# Mutating a nanobody against a DUF507 protein

The target is a DUF507 domain-containing protein from Nitrospirota, possibly one domain of it: MRLAKERVHHMAESVIARLHELGYLEVTGDRKALRDSLEQTMTEELAVEDRLNAEVRRMMQPYERQIEQGQVDYQKMFTMIKQKLVRERGIIL

The starting nanobody, numbered sequentially along its chain: QVQLQESGGGLVQAGGSLRLSCAASGNSFSLFLLGWYRQAPGKEREFVAAIFDDGYSFYADSVKGRFTISRDNAKNTVYLQMNSLKPEDTAVYYCASILTGYWGQGTQVTVSS

Here is the predicted structure of the unmutated complex.
């Protein structure tokens, strides 16, 4: 499930506000562009797991018959493949 | 790169048994899920059996109860024990690295009636 756009927008605004309060952030003239850039980056990072899940589902498609018949535990196979891909690719989830 | 070499095919009478072997080499991902496919003349390649590196395995309906897949991870070898063979099991059997899409050159199994 995706985070709602409002939550991602709020998180980006909160990070910028906190960095400014702490004196770590000097932004002149284009604070909206910084917020939009941070929000975009956060959205892209959250999408990594969604793309990984879709890839695992595609790899499992040829075995749908065995899954429907109860011969293959879908969640077990999904988890085994996903964890192997995470390790092989160095993905942080 | 993954390398897969099948052996153990041959001619056998219906009701008989045969054991196929597959010597595999490659990285951990390519050896993670290994299995067997087969292709009879004039037919599409079909799934036979697969086994994960922890021993979890699954089969096509047509062979369940008659075929057993196993592996020896120390030797990176996968086996297919085929019992109660029928003429319809006649095919070229291919060992496969399932998640990478690579497969070997195949070994012929012929079951006479």
């Amino acid at each position: 499930m995706r985070l709602a756009k409002e939550r991602v927008h709020h998180m980006a605004e909160s990070v910028i506000a906190r960095l400014h309060e702490l004196g770590y952030l000097e932004v002149t003239g284009d604070r909206k562009a910084l917020r939009d850039s941070l929000e975009q980056t956060m959205t892209e990072e959250l999408a990594v797991e969604d793309r990984l899940n879709a890839e695992v589902r595609r790899m499992m498609q040829p075995y749908e018959r065995q899954i429907e018949q109860g011969q293959v535990d879908y969640q077990k196979m999904f988890t085994m493949i996903k964890q192997k891909l995470v390790r092989e690719r160095g993905i942080i989830l | 790169q993954v390398q897969l070499q099948e052996s153990g095919g041959g001619l056998v009478q219906a009701g008989g048994s045969l054991r196929l072997s597959c010597a595999a080499s490659g990285n951990s991902f390519s050896l993670f899920l290994l299995g067997w496919y087969r292709q009879a003349p004039g037919k599409e390649r079909e799934f036979v059996a697969a086994i994960f590196d922890d021993g979890y395995s699954f089969y096509a309906d047509s062979v369940k109860g008659r075929f057993t897949i196993s592996r020896d991870n120390a030797k990176n070898t996968v086996y297919l024990q085929m019992n109660s063979l029928k003429p319809e099991d006649t095919a070229v059997y291919y060992c496969a690295s399932i998640l990478t899409g690579y497969w070997g050159q195949g070994t012929q199994v012929t079951v006479s009636s």

All structures and binding effects here are model predictions, and experiments might show something different.

1. S28H/F52V/D53G is a much poorer predicted binder than the starting nanobody, our parent sequence. In the parent, S28 in CDR1 hydrogen-bonds to the target's K84, while F52 in CDR2 lies against target residues M77, M80 and I81, and D53 only grazes K84. The variant has no reliable pose, but valine may be too small to cover that greasy patch.

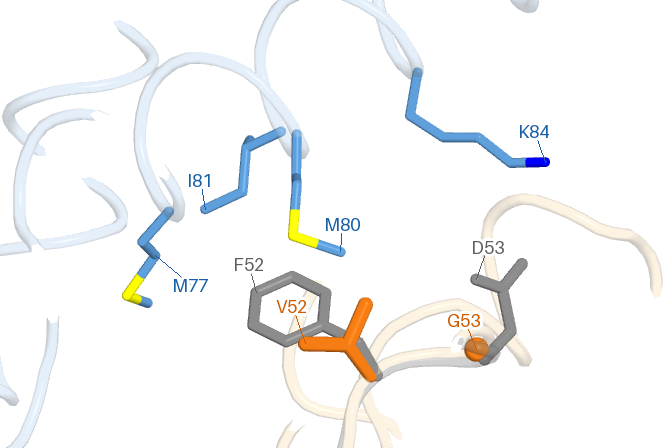
F52V and D53G, laid onto the parent's pose near M77, M80, I81 and K84, with old side chains gray, new ones orange and target residues blue. Throughout, dashed lines are the polar contacts of just the one model drawn; a bond that most other predictions lack is treated as absent in the text.

2. With Y56H/F58P/Y59P, computed binding goes down sharply. These CDR2 residues all touch the target in the parent: Y56 hydrogen-bonds to the D73 backbone, F58 rests on Y63, Q71, V72 and M77, and the Y59 backbone bonds to Q71. No convincing complex emerges. Proline lacks a backbone NH, and two in a row could distort this strand.

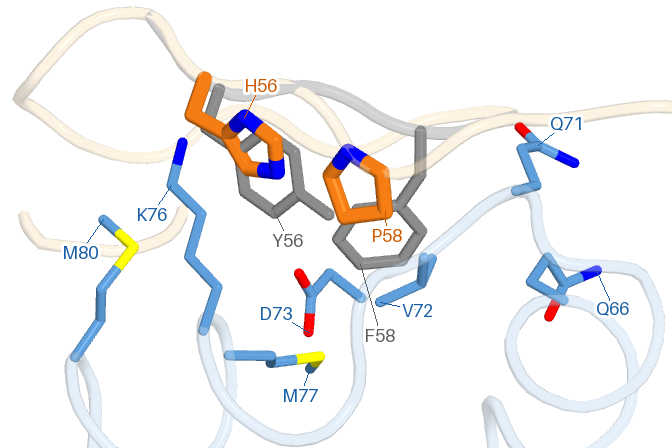
F58P and Y56H, overlaid on the parent's pose beside target residues Q71, V72, D73 and K76.

3. S28Y/F32M/Y56W is predicted to be strongly deleterious. The parent's F32, in CDR1, sits against the target's M80, I81 and K84. Methionine keeps the hydrophobic character but gives up the flat ring, while the other mutations add bulk where the parent makes hydrogen bonds. The pose is too uncertain to show which matters.

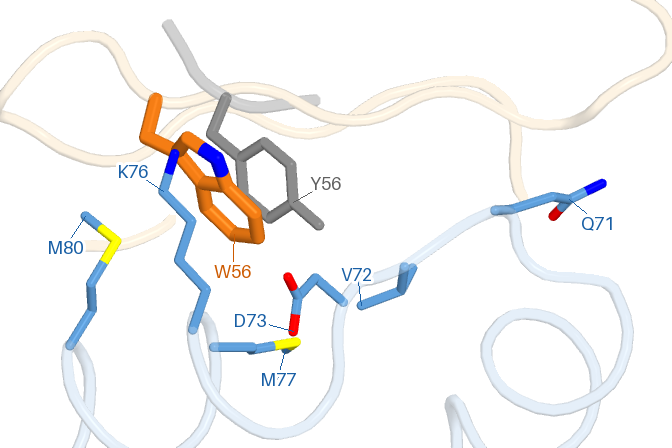
Y56W with target residues V72, D73, K76 and M80.

4. S28N/F32Y/L99F makes a poorer predicted binder. The parent's L99, in CDR3, nestles against the target's M59 and I81, close to F32. A ring at 99 and an added hydroxyl at 32 may fit this nonpolar surface badly, although the variant cannot be placed firmly enough to check.

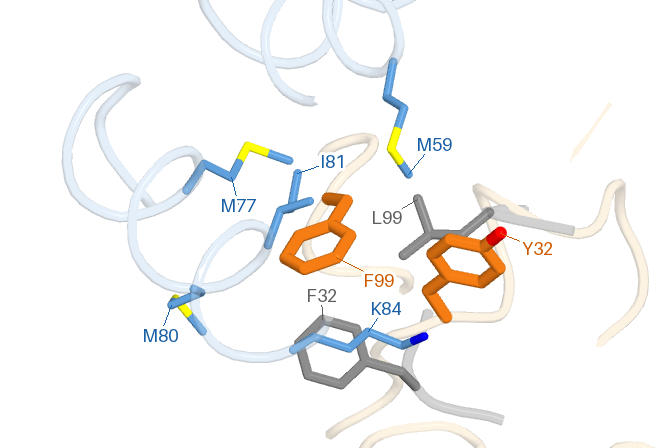
F32Y and L99F near the target's M59, M80, I81 and K84.

5. Computed binding falls steeply for S28K/F32H/Y56V. Lysine puts a positive charge where serine bonded to the target's positive K84, histidine makes position 32 more polar, and valine lacks the reach of Y56. Any of these could hurt, and there is no dependable pose to separate them.

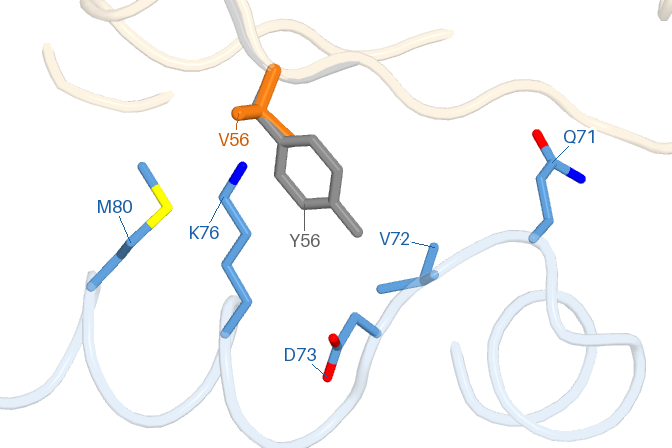
Y56V, superimposed on the parent's pose by target residues D73 and K76.

6. F52V/D54G/Y56F is also a far poorer predicted binder, with no settled pose. The parent's D54 only brushes the target's M80, so little direct contact is at stake there. The likelier costs are the ring of F52 and the hydroxyl of Y56, its probable link to the target's D73 backbone.

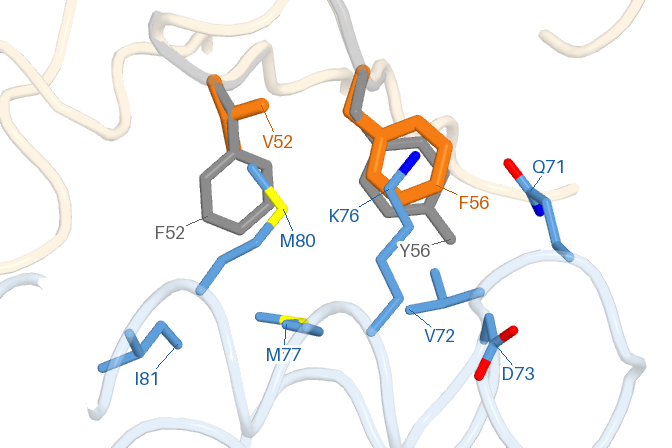
Y56F and F52V, placed on the parent's pose near target residues D73, K76, M77, M80 and I81.

7. For S28D/F32V/D54H, the prediction is strongly deleterious. Aspartate at 28 could in principle pair with the target's K84, but valine at 32 removes much of the surface that meets M80 and I81. With the binder's position unresolved, neither idea can be confirmed.

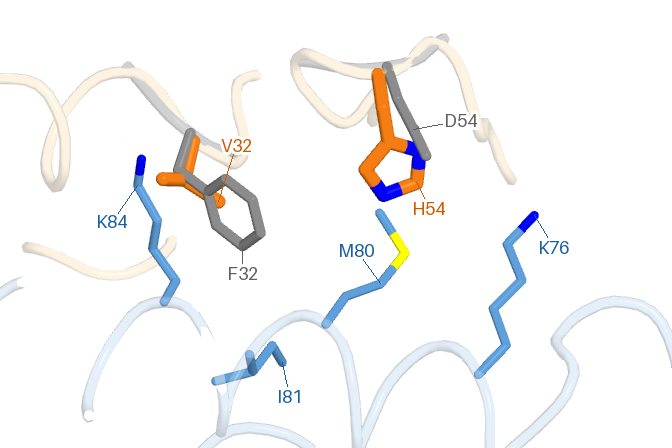
F32V and D54H, laid onto the parent's pose beside the target's M80, I81 and K84.

8. S28T/D54N/G101E is a better predicted binder and becomes the parent sequence. The mutated residues themselves do little: T28 loses the hydrogen bond and just skims the target's K84, N54 still brushes M80, and E101 in CDR3 grazes R58. Elsewhere, the binder's D53 gains a salt bridge to K84, and Y56 now leans on V72 and M80. Removing the charge at 54 may help CDR2 settle, but the mutations are not tested separately.

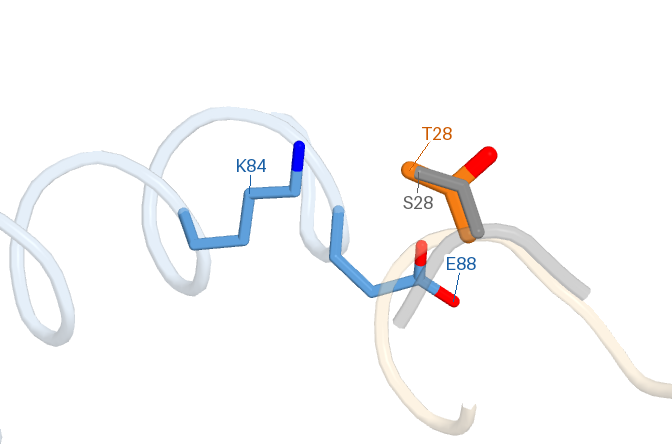
S28T with the target's K84 and E88.

9. T28S/I98T/E101G sends computed binding up by a large margin, and this variant is the new parent. It keeps N54 and undoes the other two earlier mutations. The restored S28 hydrogen-bonds to the target's K84 and E88, and G101 makes no lasting contact. In CDR3, T98 rests on the target's Y63 as isoleucine did, but adds a hydrogen bond, which plausibly suits tyrosine's mix of ring and hydroxyl. The binder's L33 joins in on Y63 as framework residues Y37 and F47 let go of it, and F29 trades E88 for I81.

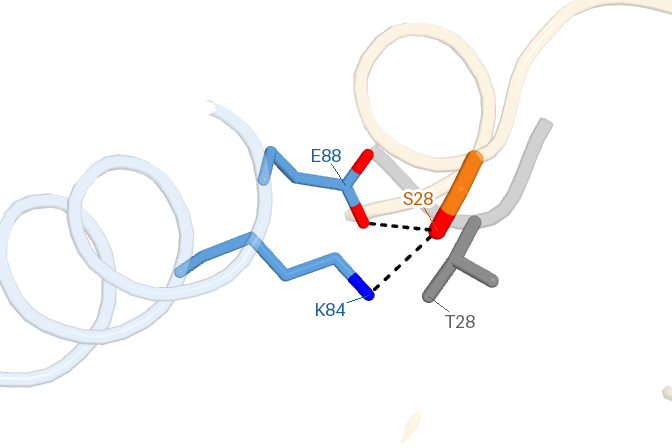
T28S beside target residues K84 and E88.

10. N54G/Y56R/L99T is predicted to be highly deleterious. Y56 covered the target's K76 and M80, whereas arginine hardly reaches K76, a residue of like charge. T99 keeps only a trace of leucine's contact with M59 and loses I81, and G54 drops away from M80. New hydrogen bonds from the binder's N27 and Y37 apparently cannot offset the lost hydrophobic packing.

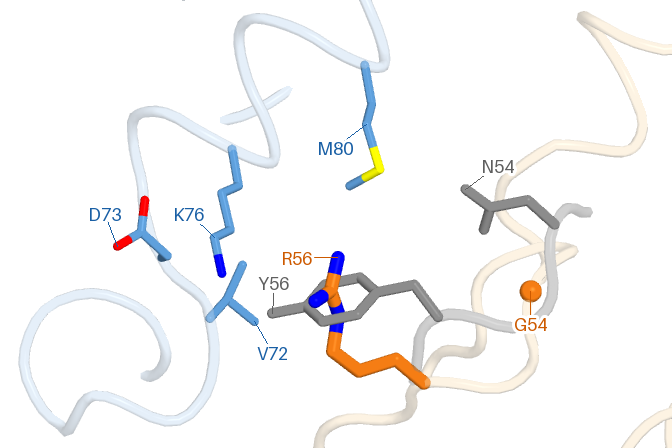
Y56R and N54G near the target's K76 and M80.

11. Under F52V/N54I/Y56W, computed binding goes down a long way. Yet W56 spreads across target residues V72, D73, K76, M77 and M80, I54 settles on M80, and V52 touches both methionines. The binder's F29 does lose I81, but the contacts do not really explain the drop. Touching more of the target need not mean fitting it better.

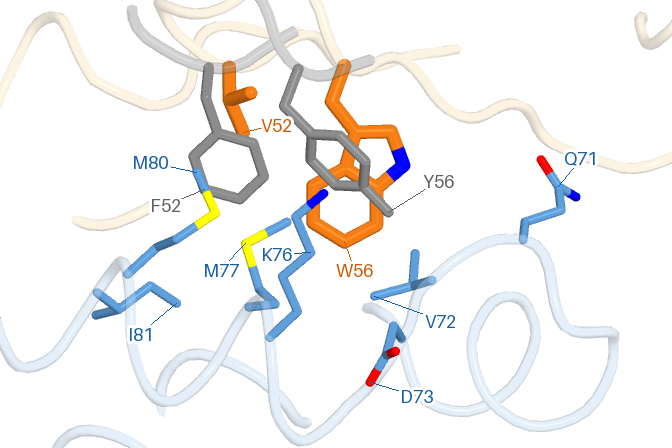
Y56W and F52V among target residues V72, D73, K76, M77 and M80.

12. F29Y/F58Y/T98V yields a much poorer predicted binder, without a trustworthy pose. In the parent, F29 in CDR1 lies against the target's M59, I81, K84 and L85, and F58 against Y63 and V72. Added hydroxyls may be unwelcome on these largely nonpolar surfaces. Valine matches threonine's shape but cannot make its side-chain hydrogen bond.

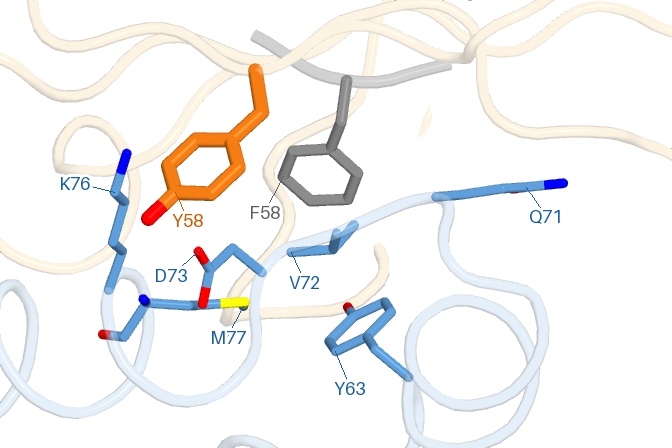
F58Y with the target's Y63, Q71 and V72.

13. L33I/F52V/L99V is predicted to be very deleterious, although every residue stays hydrophobic. I33, in CDR1, keeps the target's Y63 and adds I81, and V52 still meets M80. However, the shorter V99 holds only M59, and both it and the binder's F29 lose I81. That suggests side-chain length and shape matter here as well as greasiness.

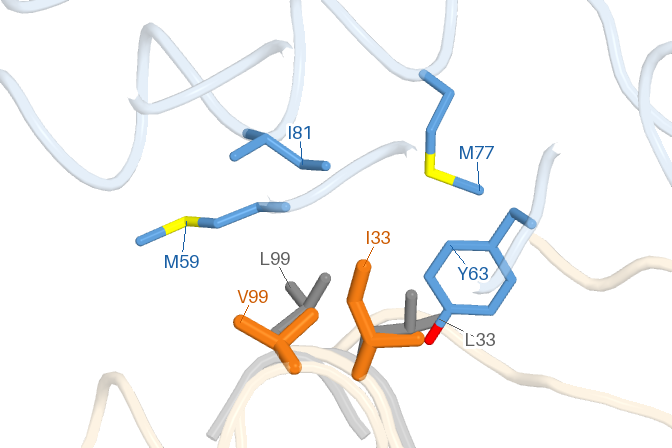
L99V and L33I near target residues M59, Y63 and I81.

14. Computed binding drops heavily with F32K/D53S/L99F, and no clear pose remains. Lysine brings a positive charge to a site bordered by the target's M80, I81 and K84, just as serine removes the charge that paired with K84. The ring at 99 may also crowd the space by M59.

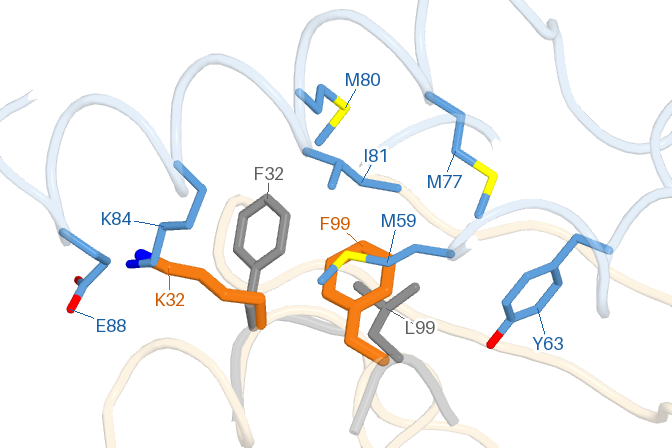
F32K and L99F, overlaid on the parent's pose by the target's M59, M80, I81 and K84.

15. S57P/T98L/T100G is a far poorer predicted binder. Positions 57 and 100 have no stable target contact before or after, though proline and glycine can alter backbone shape. L98 no longer packs against the target's Y63, keeping only a backbone hydrogen bond. The binder shifts: F29 leaves I81 and K84, and L33 leaves Y63, while framework residues Y37 and E44 gain contacts. These seem a poor substitute for the loops' grip.

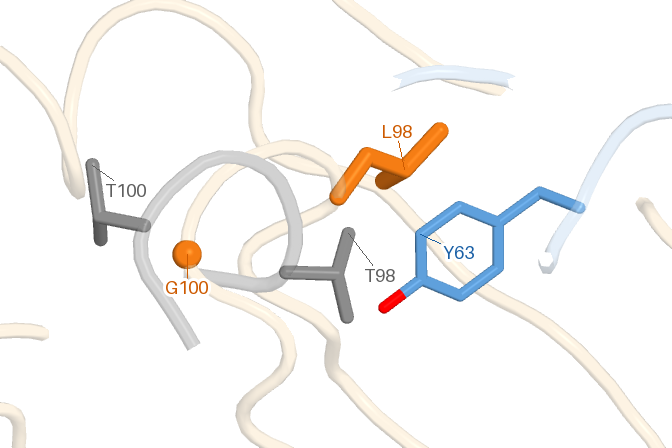
T98L and T100G with the target's Y63.

16. L33V/F52L/L99I is predicted to be deleterious. V33 moves from the target's Y63 to M77, L52 stays on M80, and I99 keeps M59 but misses I81. The binder's T98 also stops packing against Y63, while F58 picks up Q66 and M77. A looser hold on Y63 and I81 may account for the decline.

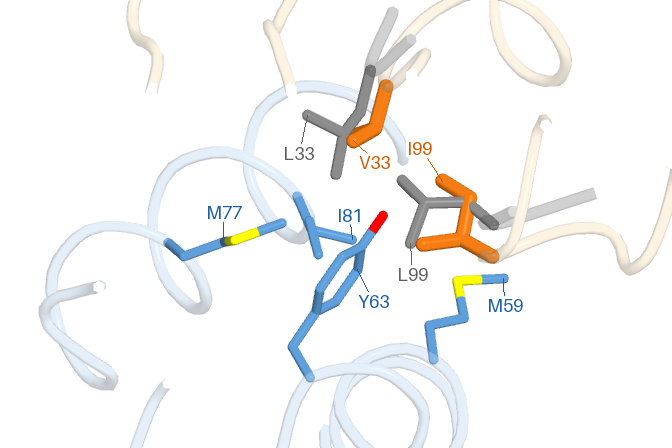
L99I and L33V near the target's M59, Y63, M77 and I81.

17. With F32W/N54I/T98F, computed binding goes far down. Tryptophan needs more room against the target's M80, I81 and K84, isoleucine makes position 54 nonpolar, and phenylalanine replaces the small hydrogen-bonding partner of Y63. Crowding is plausible, but the pose is too doubtful to say.

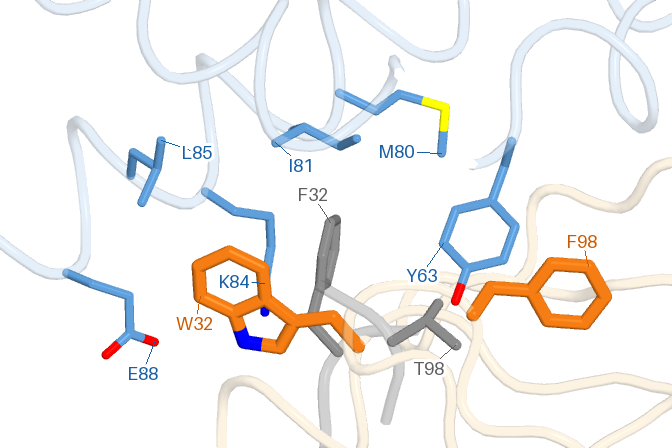
F32W and T98F with target residues Y63, M80, I81 and K84.

18. F29A/N54H/Y56F is a much poorer predicted binder. Alanine strips away the ring that spans the target's M59, I81, K84 and L85, probably a greater loss than the changes at 54 and 56 near M80. The variant has no credible pose to confirm this.

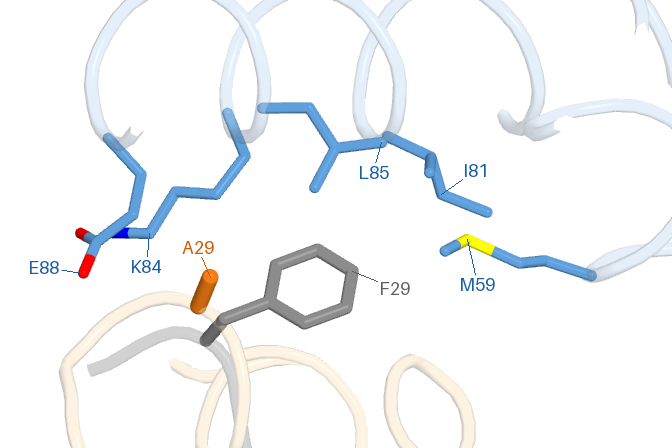
F29A beside the target's M59, I81, K84 and L85.

The best design is variant 9, which differs from the start by D54N/I98T. It is a far better predicted binder, with an interface modelled at moderate confidence.

Its sequence is: QVQLQESGGGLVQAGGSLRLSCAASGNSFSLFLLGWYRQAPGKEREFVAAIFDNGYSFYADSVKGRFTISRDNAKNTVYLQMNSLKPEDTAVYYCASTLTGYWGQGTQVTVSS

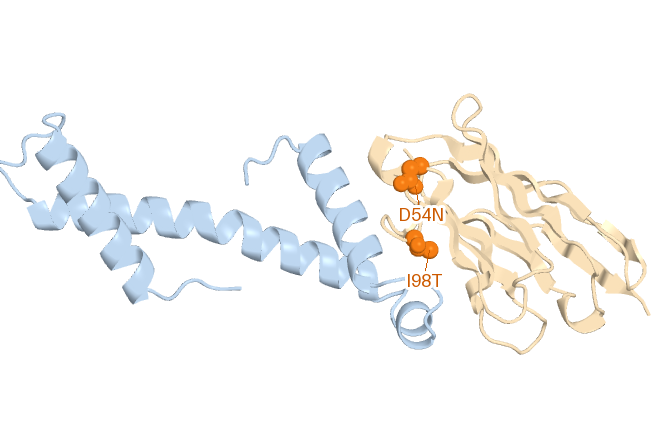
The final complex, with the target pale blue, the binder pale orange and the side chains changed from the start as orange spheres.

What does this target want? The predictions favor well-fitted hydrophobic side chains against its helical residues M59, M80, I81 and L85. The binder supplies phenylalanines at 29, 32 and 52 and leucine at 99, with Y56 covering the target's K76 and M80. Around the target's Y63, they favor L33, F58 and a small, hydrogen-bonding threonine at 98. On the polar side, serine at 28 bonds to the target's K84 and E88, aspartate at 53 pairs with K84, and neutral asparagine at 54 is present in both improved designs.

The predictions argue against shrinking, enlarging or adding polarity to the hydrophobic anchors, and even conservative swaps appear only in poorer variants. Positive charges near the target's K76 and K84, prolines in CDR2 and bulk at 98 also look best avoided. Because every variant carries several mutations, these preferences are inferred from combinations and are not established for any single position.